The target was holo-[acyl-carrier-protein] synthase from Clostridia: MIKGLGCDVCAISRMQKALEDSRFTDRFFTEYERGYIGARKNAAQTAAGIFAAKEAFVKALGTGFGPLGTRDIGIRHNEKGAPYYETTEKMLSAMAEAGAIRALLSVSHDGDTAMAVCILDDGA

The starting binder was a nanobody of 113 residues: QVQLVESGGGLVQPGRSLRLSCAASGYTSSIMYMAWYRQAPGKQRELVASILSEHFIEYADSVKGRFTISRDNGKNTVYLQMNSLKPEDTAVYYCNVMPPDYWGQGTQVTVSS

The site was largely helical, with the target's aromatic F24, F28 and F51 lying among charged residues such as R14, R23, R27 and E55. All three binder CDRs touched this aromatic patch, and CDR2 also reached the target loop around L68 and G69. Residues are numbered sequentially along each chain, without an antibody scheme. All structures and changes in binding were computed, and none was measured experimentally. Each round applied swaps to the best design so far, called the parent.

Round 1 swapped S to D at position 30 and M to W at position 32, both in CDR1. S30 had rested against target K17, and M32 against R14, F24 and F51. Predicted binding was improved, and the variant became the parent. D30 formed a salt bridge with target R14, while W32 kept the methionine's contacts and added M15 and A18. Charge pairing, the broader ring or both probably outweighed the loss of binder I31's backbone hydrogen bond to R14.

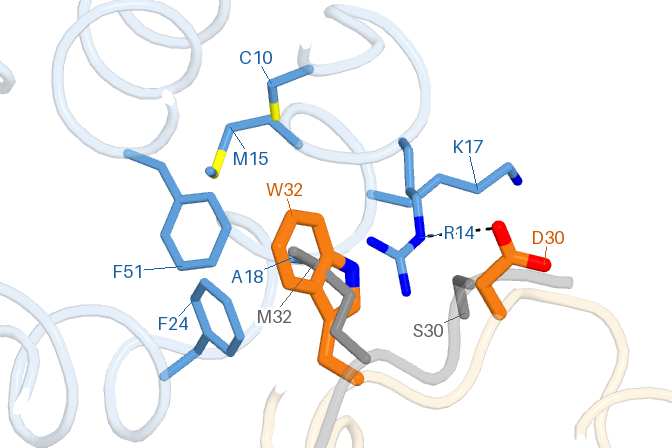
S to D at position 30 and M to W at position 32 near target R14, K17, F24 and F51, with old side chains gray, new ones orange and target residues blue. Only one of the repeated predictions is pictured each time, with dashes for its possible hydrogen bonds; the discussion ignores those that don't recur across predictions.

In CDR2, round 2 changed L to W at position 52 and F to Y at position 56. L52 had touched target F28 and F51, while F56 had nestled among K54, E55, V58, L68, G69, T70 and I73. The predicted loss was large. The binder could not be placed reliably, so crowding by the larger side chains remained only a guess.

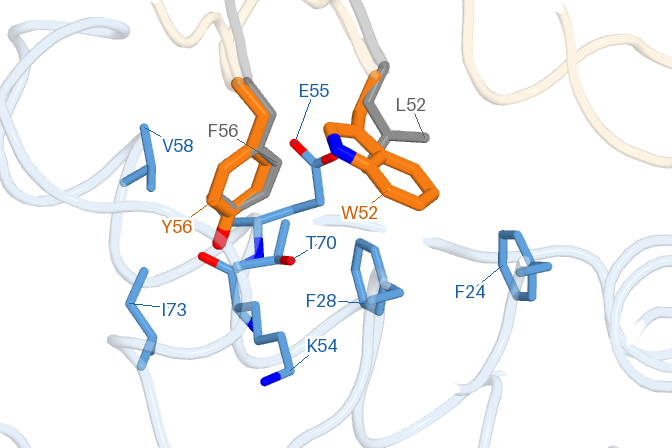
L to W at position 52 and F to Y at position 56, with target F24, F28, V58 and T70.

Round 3 combined Y to F at position 33, in CDR1, with F to K at position 56. Y33 had lain against target R27 and F28 and hydrogen-bonded to R27; F56 had occupied the pocket by V58 and I73. The variant came out far behind in the prediction, with no dependable binding geometry. Lysine may have been ill suited to a partly nonpolar pocket bordered by target K54.

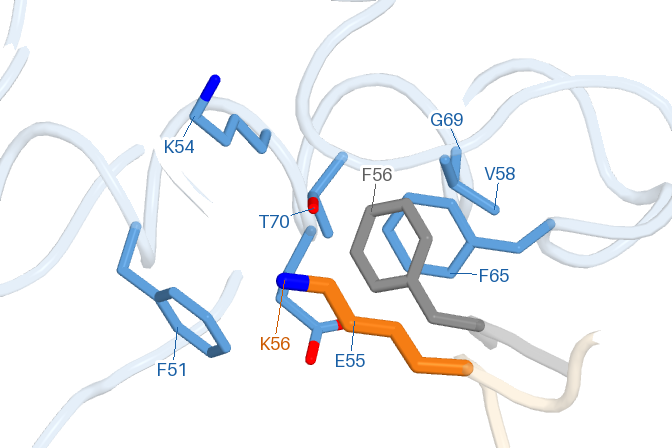
F to K at position 56, with target K54, E55, V58 and T70.

The same contacts were at stake in round 4, which swapped Y to D at position 33 and F to Y at position 56. The modelled interaction became much weaker, and the complex was too uncertain to interpret. A short aspartate might have left target F28 uncovered, although its effect could not be separated from the tyrosine's.

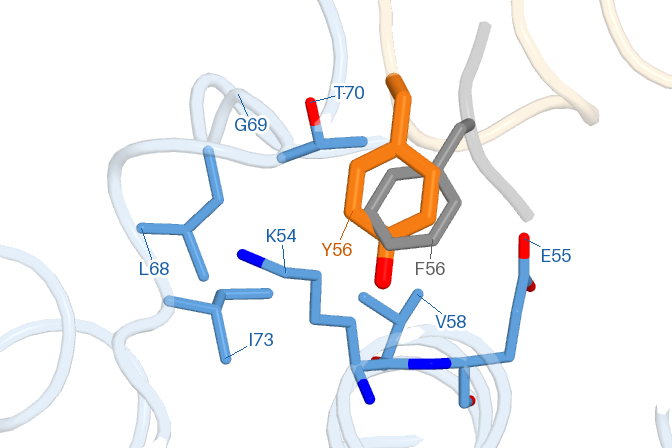
F to Y at position 56, with target V58, L68, G69 and T70.

Round 5 changed W to D at position 32 and N to D at position 96, in CDR3. W32 had spanned target R14, M15, A18, F24 and F51, whereas N96 had no persistent partner. Predicted binding was sharply reduced. D32 paired with target R14 and D96 with R23, but the tryptophan's packing vanished and binder P99 left target F24. The salt bridges apparently could not replace buried nonpolar surface.

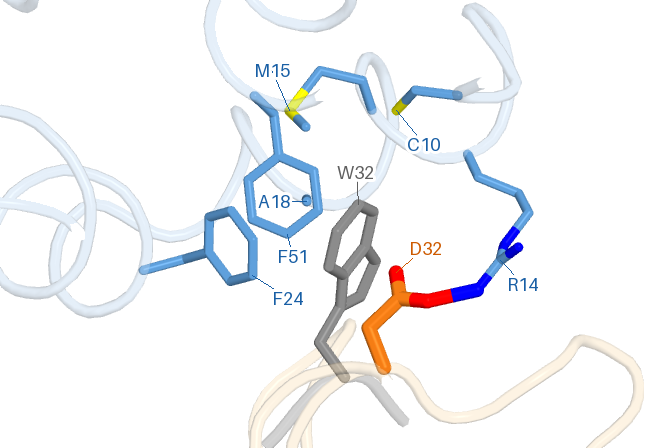
W to D at position 32, with target R14, M15, F24 and F51.

In round 6, W to E at position 32 accompanied F to T at position 56, replacing the rings that had met target F24 and V58, respectively. This design underperformed badly in silico. No trustworthy arrangement emerged, plausibly because both broad hydrophobic contacts had been handed to smaller polar residues.

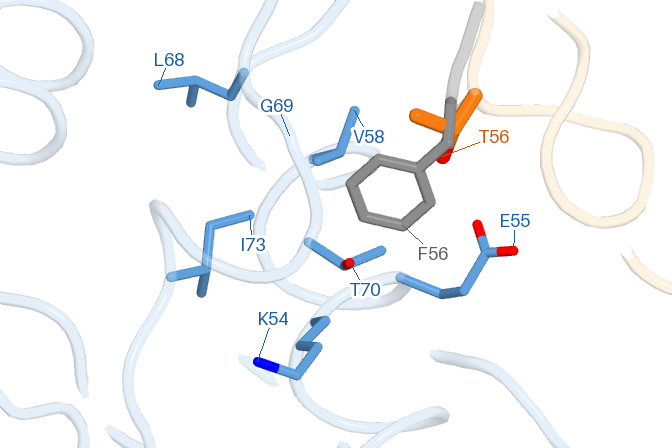
F to T at position 56, overlaid on the parent's pose, with target K54, V58, T70 and I73.

Round 7 exchanged those same rings differently, with W to Q at position 32 and F to V at position 56. A large predicted loss followed, and the binder's position was unresolved. Valine preserved nonpolar character, but neither new side chain was likely to cover as much surface as its predecessor.

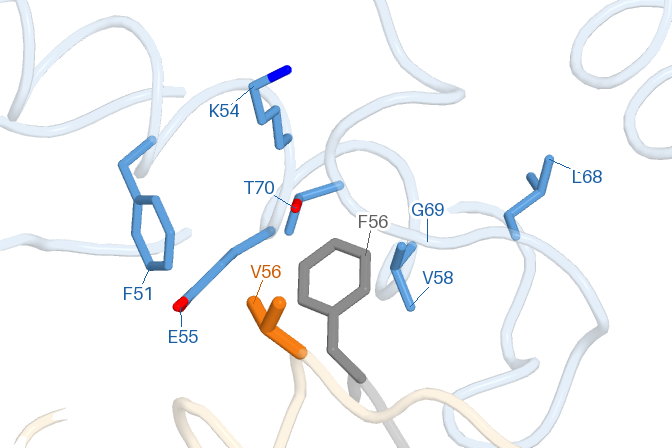
F to V at position 56, with target K54, E55, V58 and L68.

Round 8 swapped Y to H at position 33 and P to T at position 100, in CDR3. Y33 had engaged target R27 and F28, while P100 had only grazed D21. The modelled interaction weakened. H33 retained F28 but lost R27, and T100 remained peripheral. Binder D30 also switched from target R14 to K17, and P99 left F24, so the cost may have extended beyond the smaller ring.

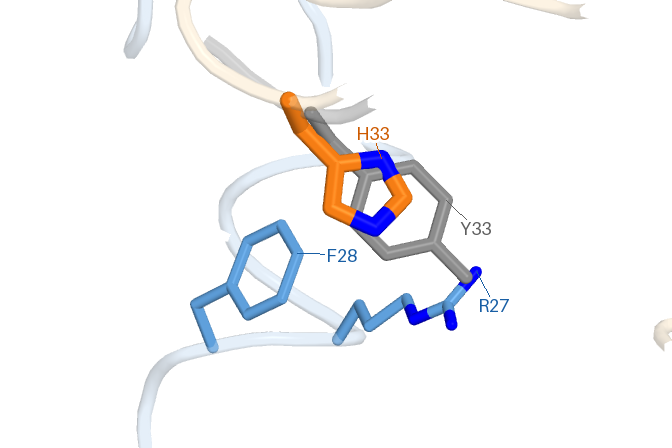
Y to H at position 33, with target R27 and F28.

The swaps in round 9 were L to F at position 52 and P to D at position 99. L52 had contacted target F28 and F51, and P99, in CDR3, A18 and F24. The variant came out behind in the prediction. F52 additionally reached target F24 and T70, and D99 paired with R14, but binder D30 lost R14 and W32 lost A18. The new aspartate may merely have displaced an existing salt bridge while sacrificing the proline's packing.

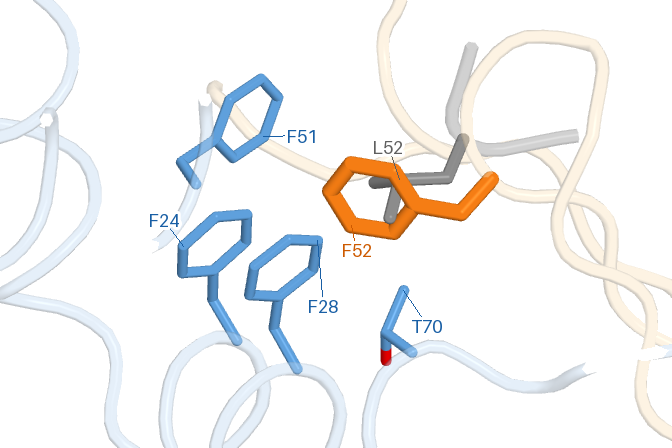
L to F at position 52, with target F24, F28, F51 and T70.

Round 10 changed H to S at position 55, in CDR2, and M to L at position 98, in CDR3. H55 had hydrogen-bonded to target E55 and touched V58 and K59; M98 had lain on R23 and F24. The result was a predicted gain, and both swaps were carried forward. S55 kept the hydrogen bond and the V58 contact, while L98 added target R27. Serine seemed sufficient for the polar role, and branched leucine may have fitted better, though neither was tested alone.

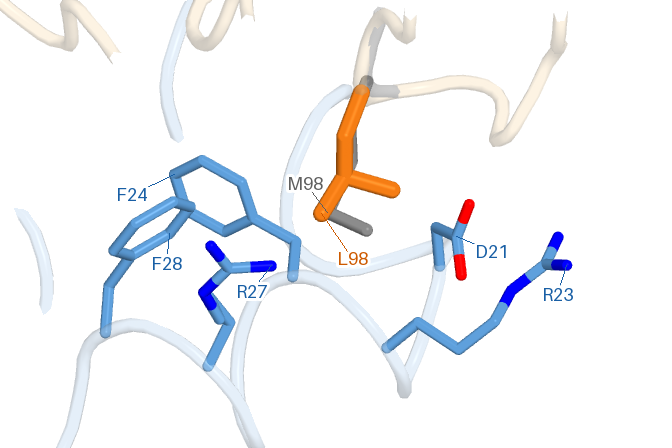
M to L at position 98, with target R23, F24 and R27.

From this parent, round 11 swapped F to L at position 56 and P to S at position 99. F56 had filled its pocket, and P99 had met target A18, D21 and F24. Predicted binding fell steeply. The binder shifted, leaving L56 against target F51, E55 and T70 and S99 against K17, which suggested that one or both original rings had helped hold it in register.

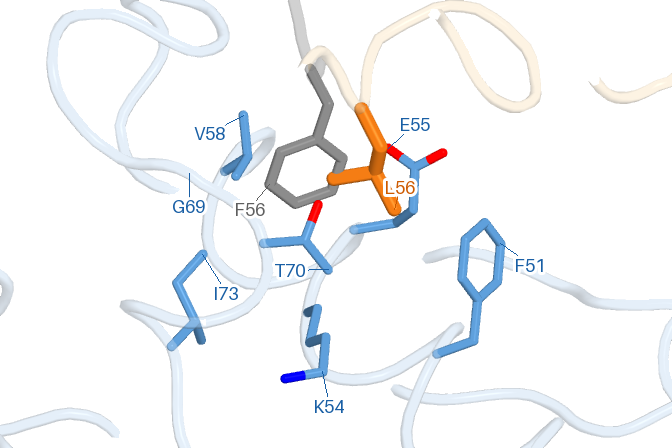
F to L at position 56, with target F51, E55, V58 and T70.

Round 12 paired W to Y at position 32 with P to M at position 100. W32 had covered the surface around target M15 and F24, and P100 had brushed D21. The design greatly underperformed its parent in silico. Y32 kept most contacts but missed M15, and M100 made a backbone hydrogen bond to D21. Binder D30 traded target R14 for K17, and L98 lost R23. Aromaticity alone may not have sufficed at position 32.

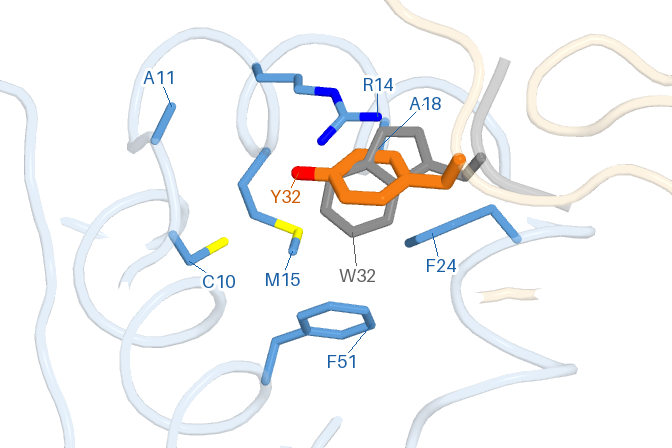
W to Y at position 32, with target R14, M15, A18 and F24.

In round 13, D to E at position 30 came with S to N at position 53, in CDR2. D30 had been salt-bridged to target R14, and S53 hydrogen-bonded to E55. Predicted binding was reduced. Both new residues preserved those interactions, so the contacts did not explain the loss.

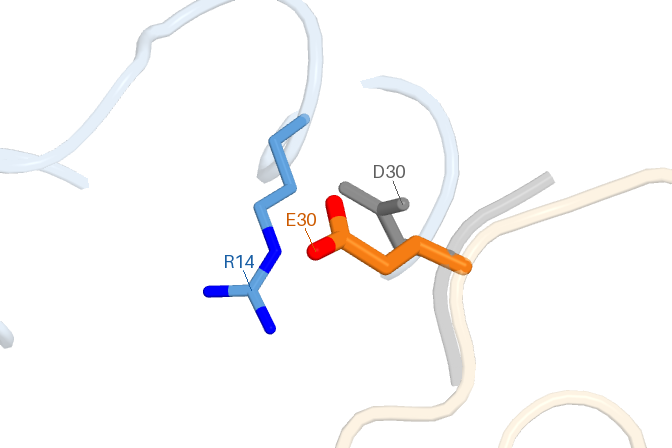
D to E at position 30, with target R14.

Round 14 combined S to N at position 53 with F to M at position 56, altering residues that had both touched target E55. The modelled interaction became far weaker. N53 hydrogen-bonded to target R14 and E55, but M56 touched only E55, F65 and T70, and binder S55 lost its contacts. Flexible methionine probably filled the pocket less well than a flat ring.

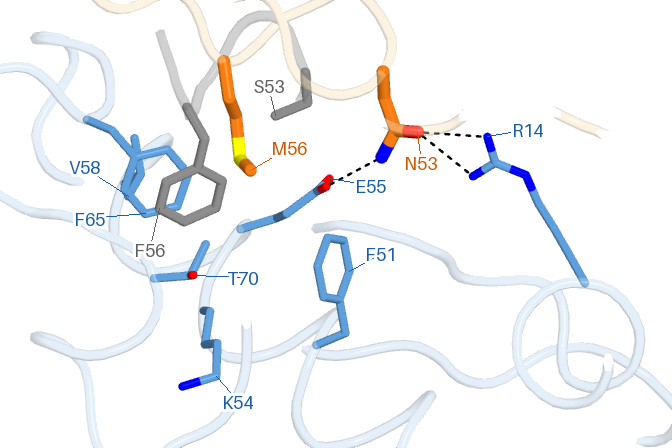
S to N at position 53 and F to M at position 56, with target R14, E55, F65 and T70.

Round 15 swapped Y to E at position 33, formerly against target R27 and F28, and F to Y at position 56, in the pocket. The outcome was a predicted loss. E33 formed a salt bridge with R27 and still touched F28. Y56 hydrogen-bonded to the backbone of target L68, G69 and T70 but gave up K54, E55 and I73, and binder S55 disengaged. Satisfying the hydroxyl may have drawn the ring out of its seat.

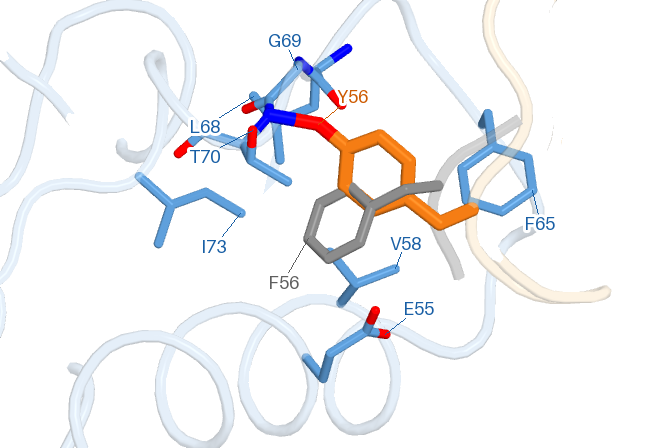
F to Y at position 56, with target V58, L68, G69, T70 and I73.

Neighbouring residues changed in round 16: S to T at position 55 and F to L at position 56. Both had contacted target E55 and V58. The variant finished far behind in the prediction. T55 kept the serine's contacts and added target K59, whereas L56 lost K54, L68, G69 and I73. As in round 11, leucine appeared too small for the pocket.

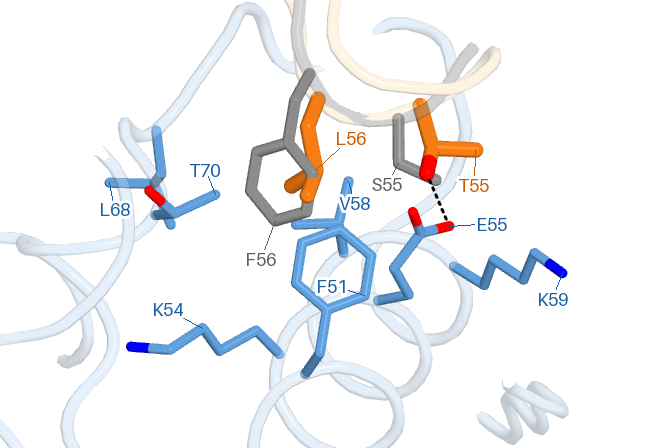
S to T at position 55 and F to L at position 56, with target E55, V58, K59 and T70.

Round 17 altered the same pair beside target E55 and V58, with S to K at position 55 and F to Q at position 56. Predicted binding was greatly reduced, and no credible complex was obtained. Losing the ring, or placing a positive charge near target K59, could have been responsible.

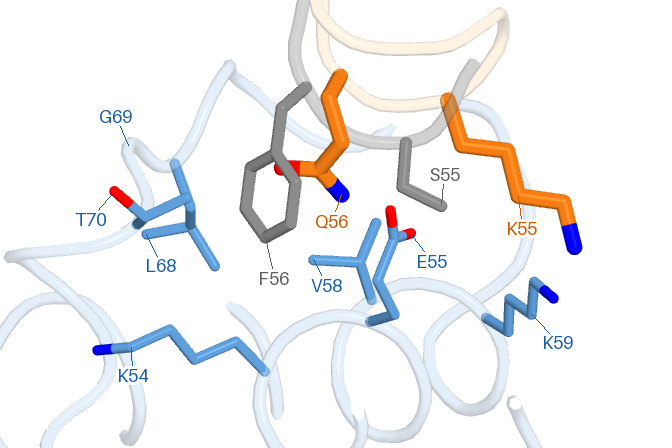
S to K at position 55 and F to Q at position 56, overlaid on the parent's pose, with target E55, V58 and K59.

Round 18 swapped S to G at position 29, in CDR1, and L to F at position 98. S29 had skimmed target K17, and L98 had rested on R23, F24 and R27. The variant outperformed the parent in silico and replaced it. G29 made no lasting contact, while F98 extended the packing to target D21 and F28. Binder D101 gained a salt bridge with target R27 but stopped packing against R23, and Y33 lost its hydrogen bond to R27. Fuller coverage of the aromatic patch was a plausible cause, although glycine could also have contributed.

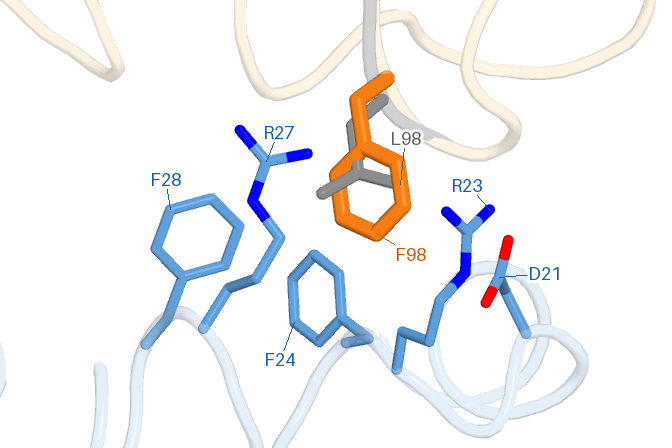
L to F at position 98, with target D21, R23, F24, R27 and F28.

Round 19 changed L to A at position 52, which had touched target F28 and F51, and F to Y at position 98, which had covered the stretch from D21 to F28. The predicted loss was large. A52 no longer reached F51. Y98 hydrogen-bonded to target D21 and the F24 backbone but left R23, which also lost its salt bridge with binder D101. The new bonds seemingly failed to offset the lost packing and charge pairing.

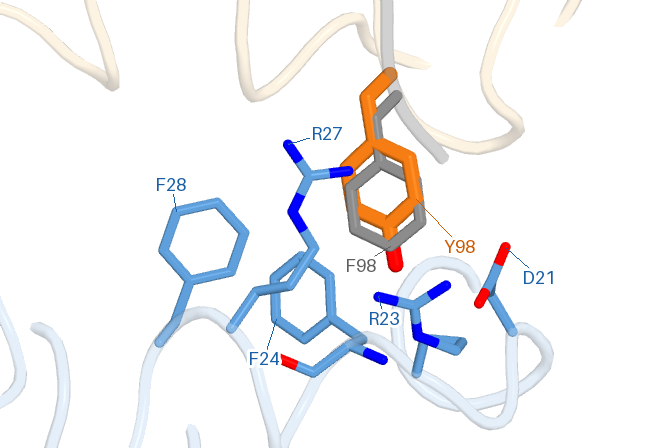
F to Y at position 98, with target D21, R23, F24 and R27.

The best design overall came from round 18. It carried G29, D30, W32, S55 and F98, had a confidently modelled interface, and was far ahead of the starting nanobody in the prediction: QVQLVESGGGLVQPGRSLRLSCAASGYTGDIWYMAWYRQAPGKQRELVASILSESFIEYADSVKGRFTISRDNGKNTVYLQMNSLKPEDTAVYYCNVFPPDYWGQGTQVTVSS

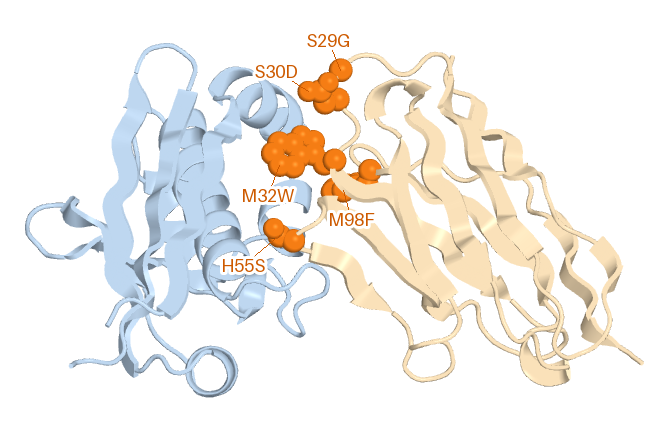
The final complex, with the target pale blue, the binder pale orange and side chains differing from the start as orange spheres.

Because swaps came in pairs, the preferences at individual positions remained inferences. The predictions favored broad hydrophobic coverage of the target's aromatic patch, with binder W32 over M15, F24 and F51 and binder F98 over F24 and F28, supported by the binder's Y33, L52 and P99. In the pocket lined by target V58, L68 and I73, they favored phenylalanine at position 56, since every variant that replaced it fell behind. Around this core, they favored acidic residues facing the target's arginines, D30 for R14 and D101 for R23 and R27, and small hydrogen-bonding serines at positions 53 and 55 for target E55. The changes to avoid, according to the same predictions, were shrinking the core side chains, making them charged, or adding hydroxyls to the rings at positions 56 and 98. Extra salt bridges and hydrogen bonds did not improve predicted binding when core packing was given up with them.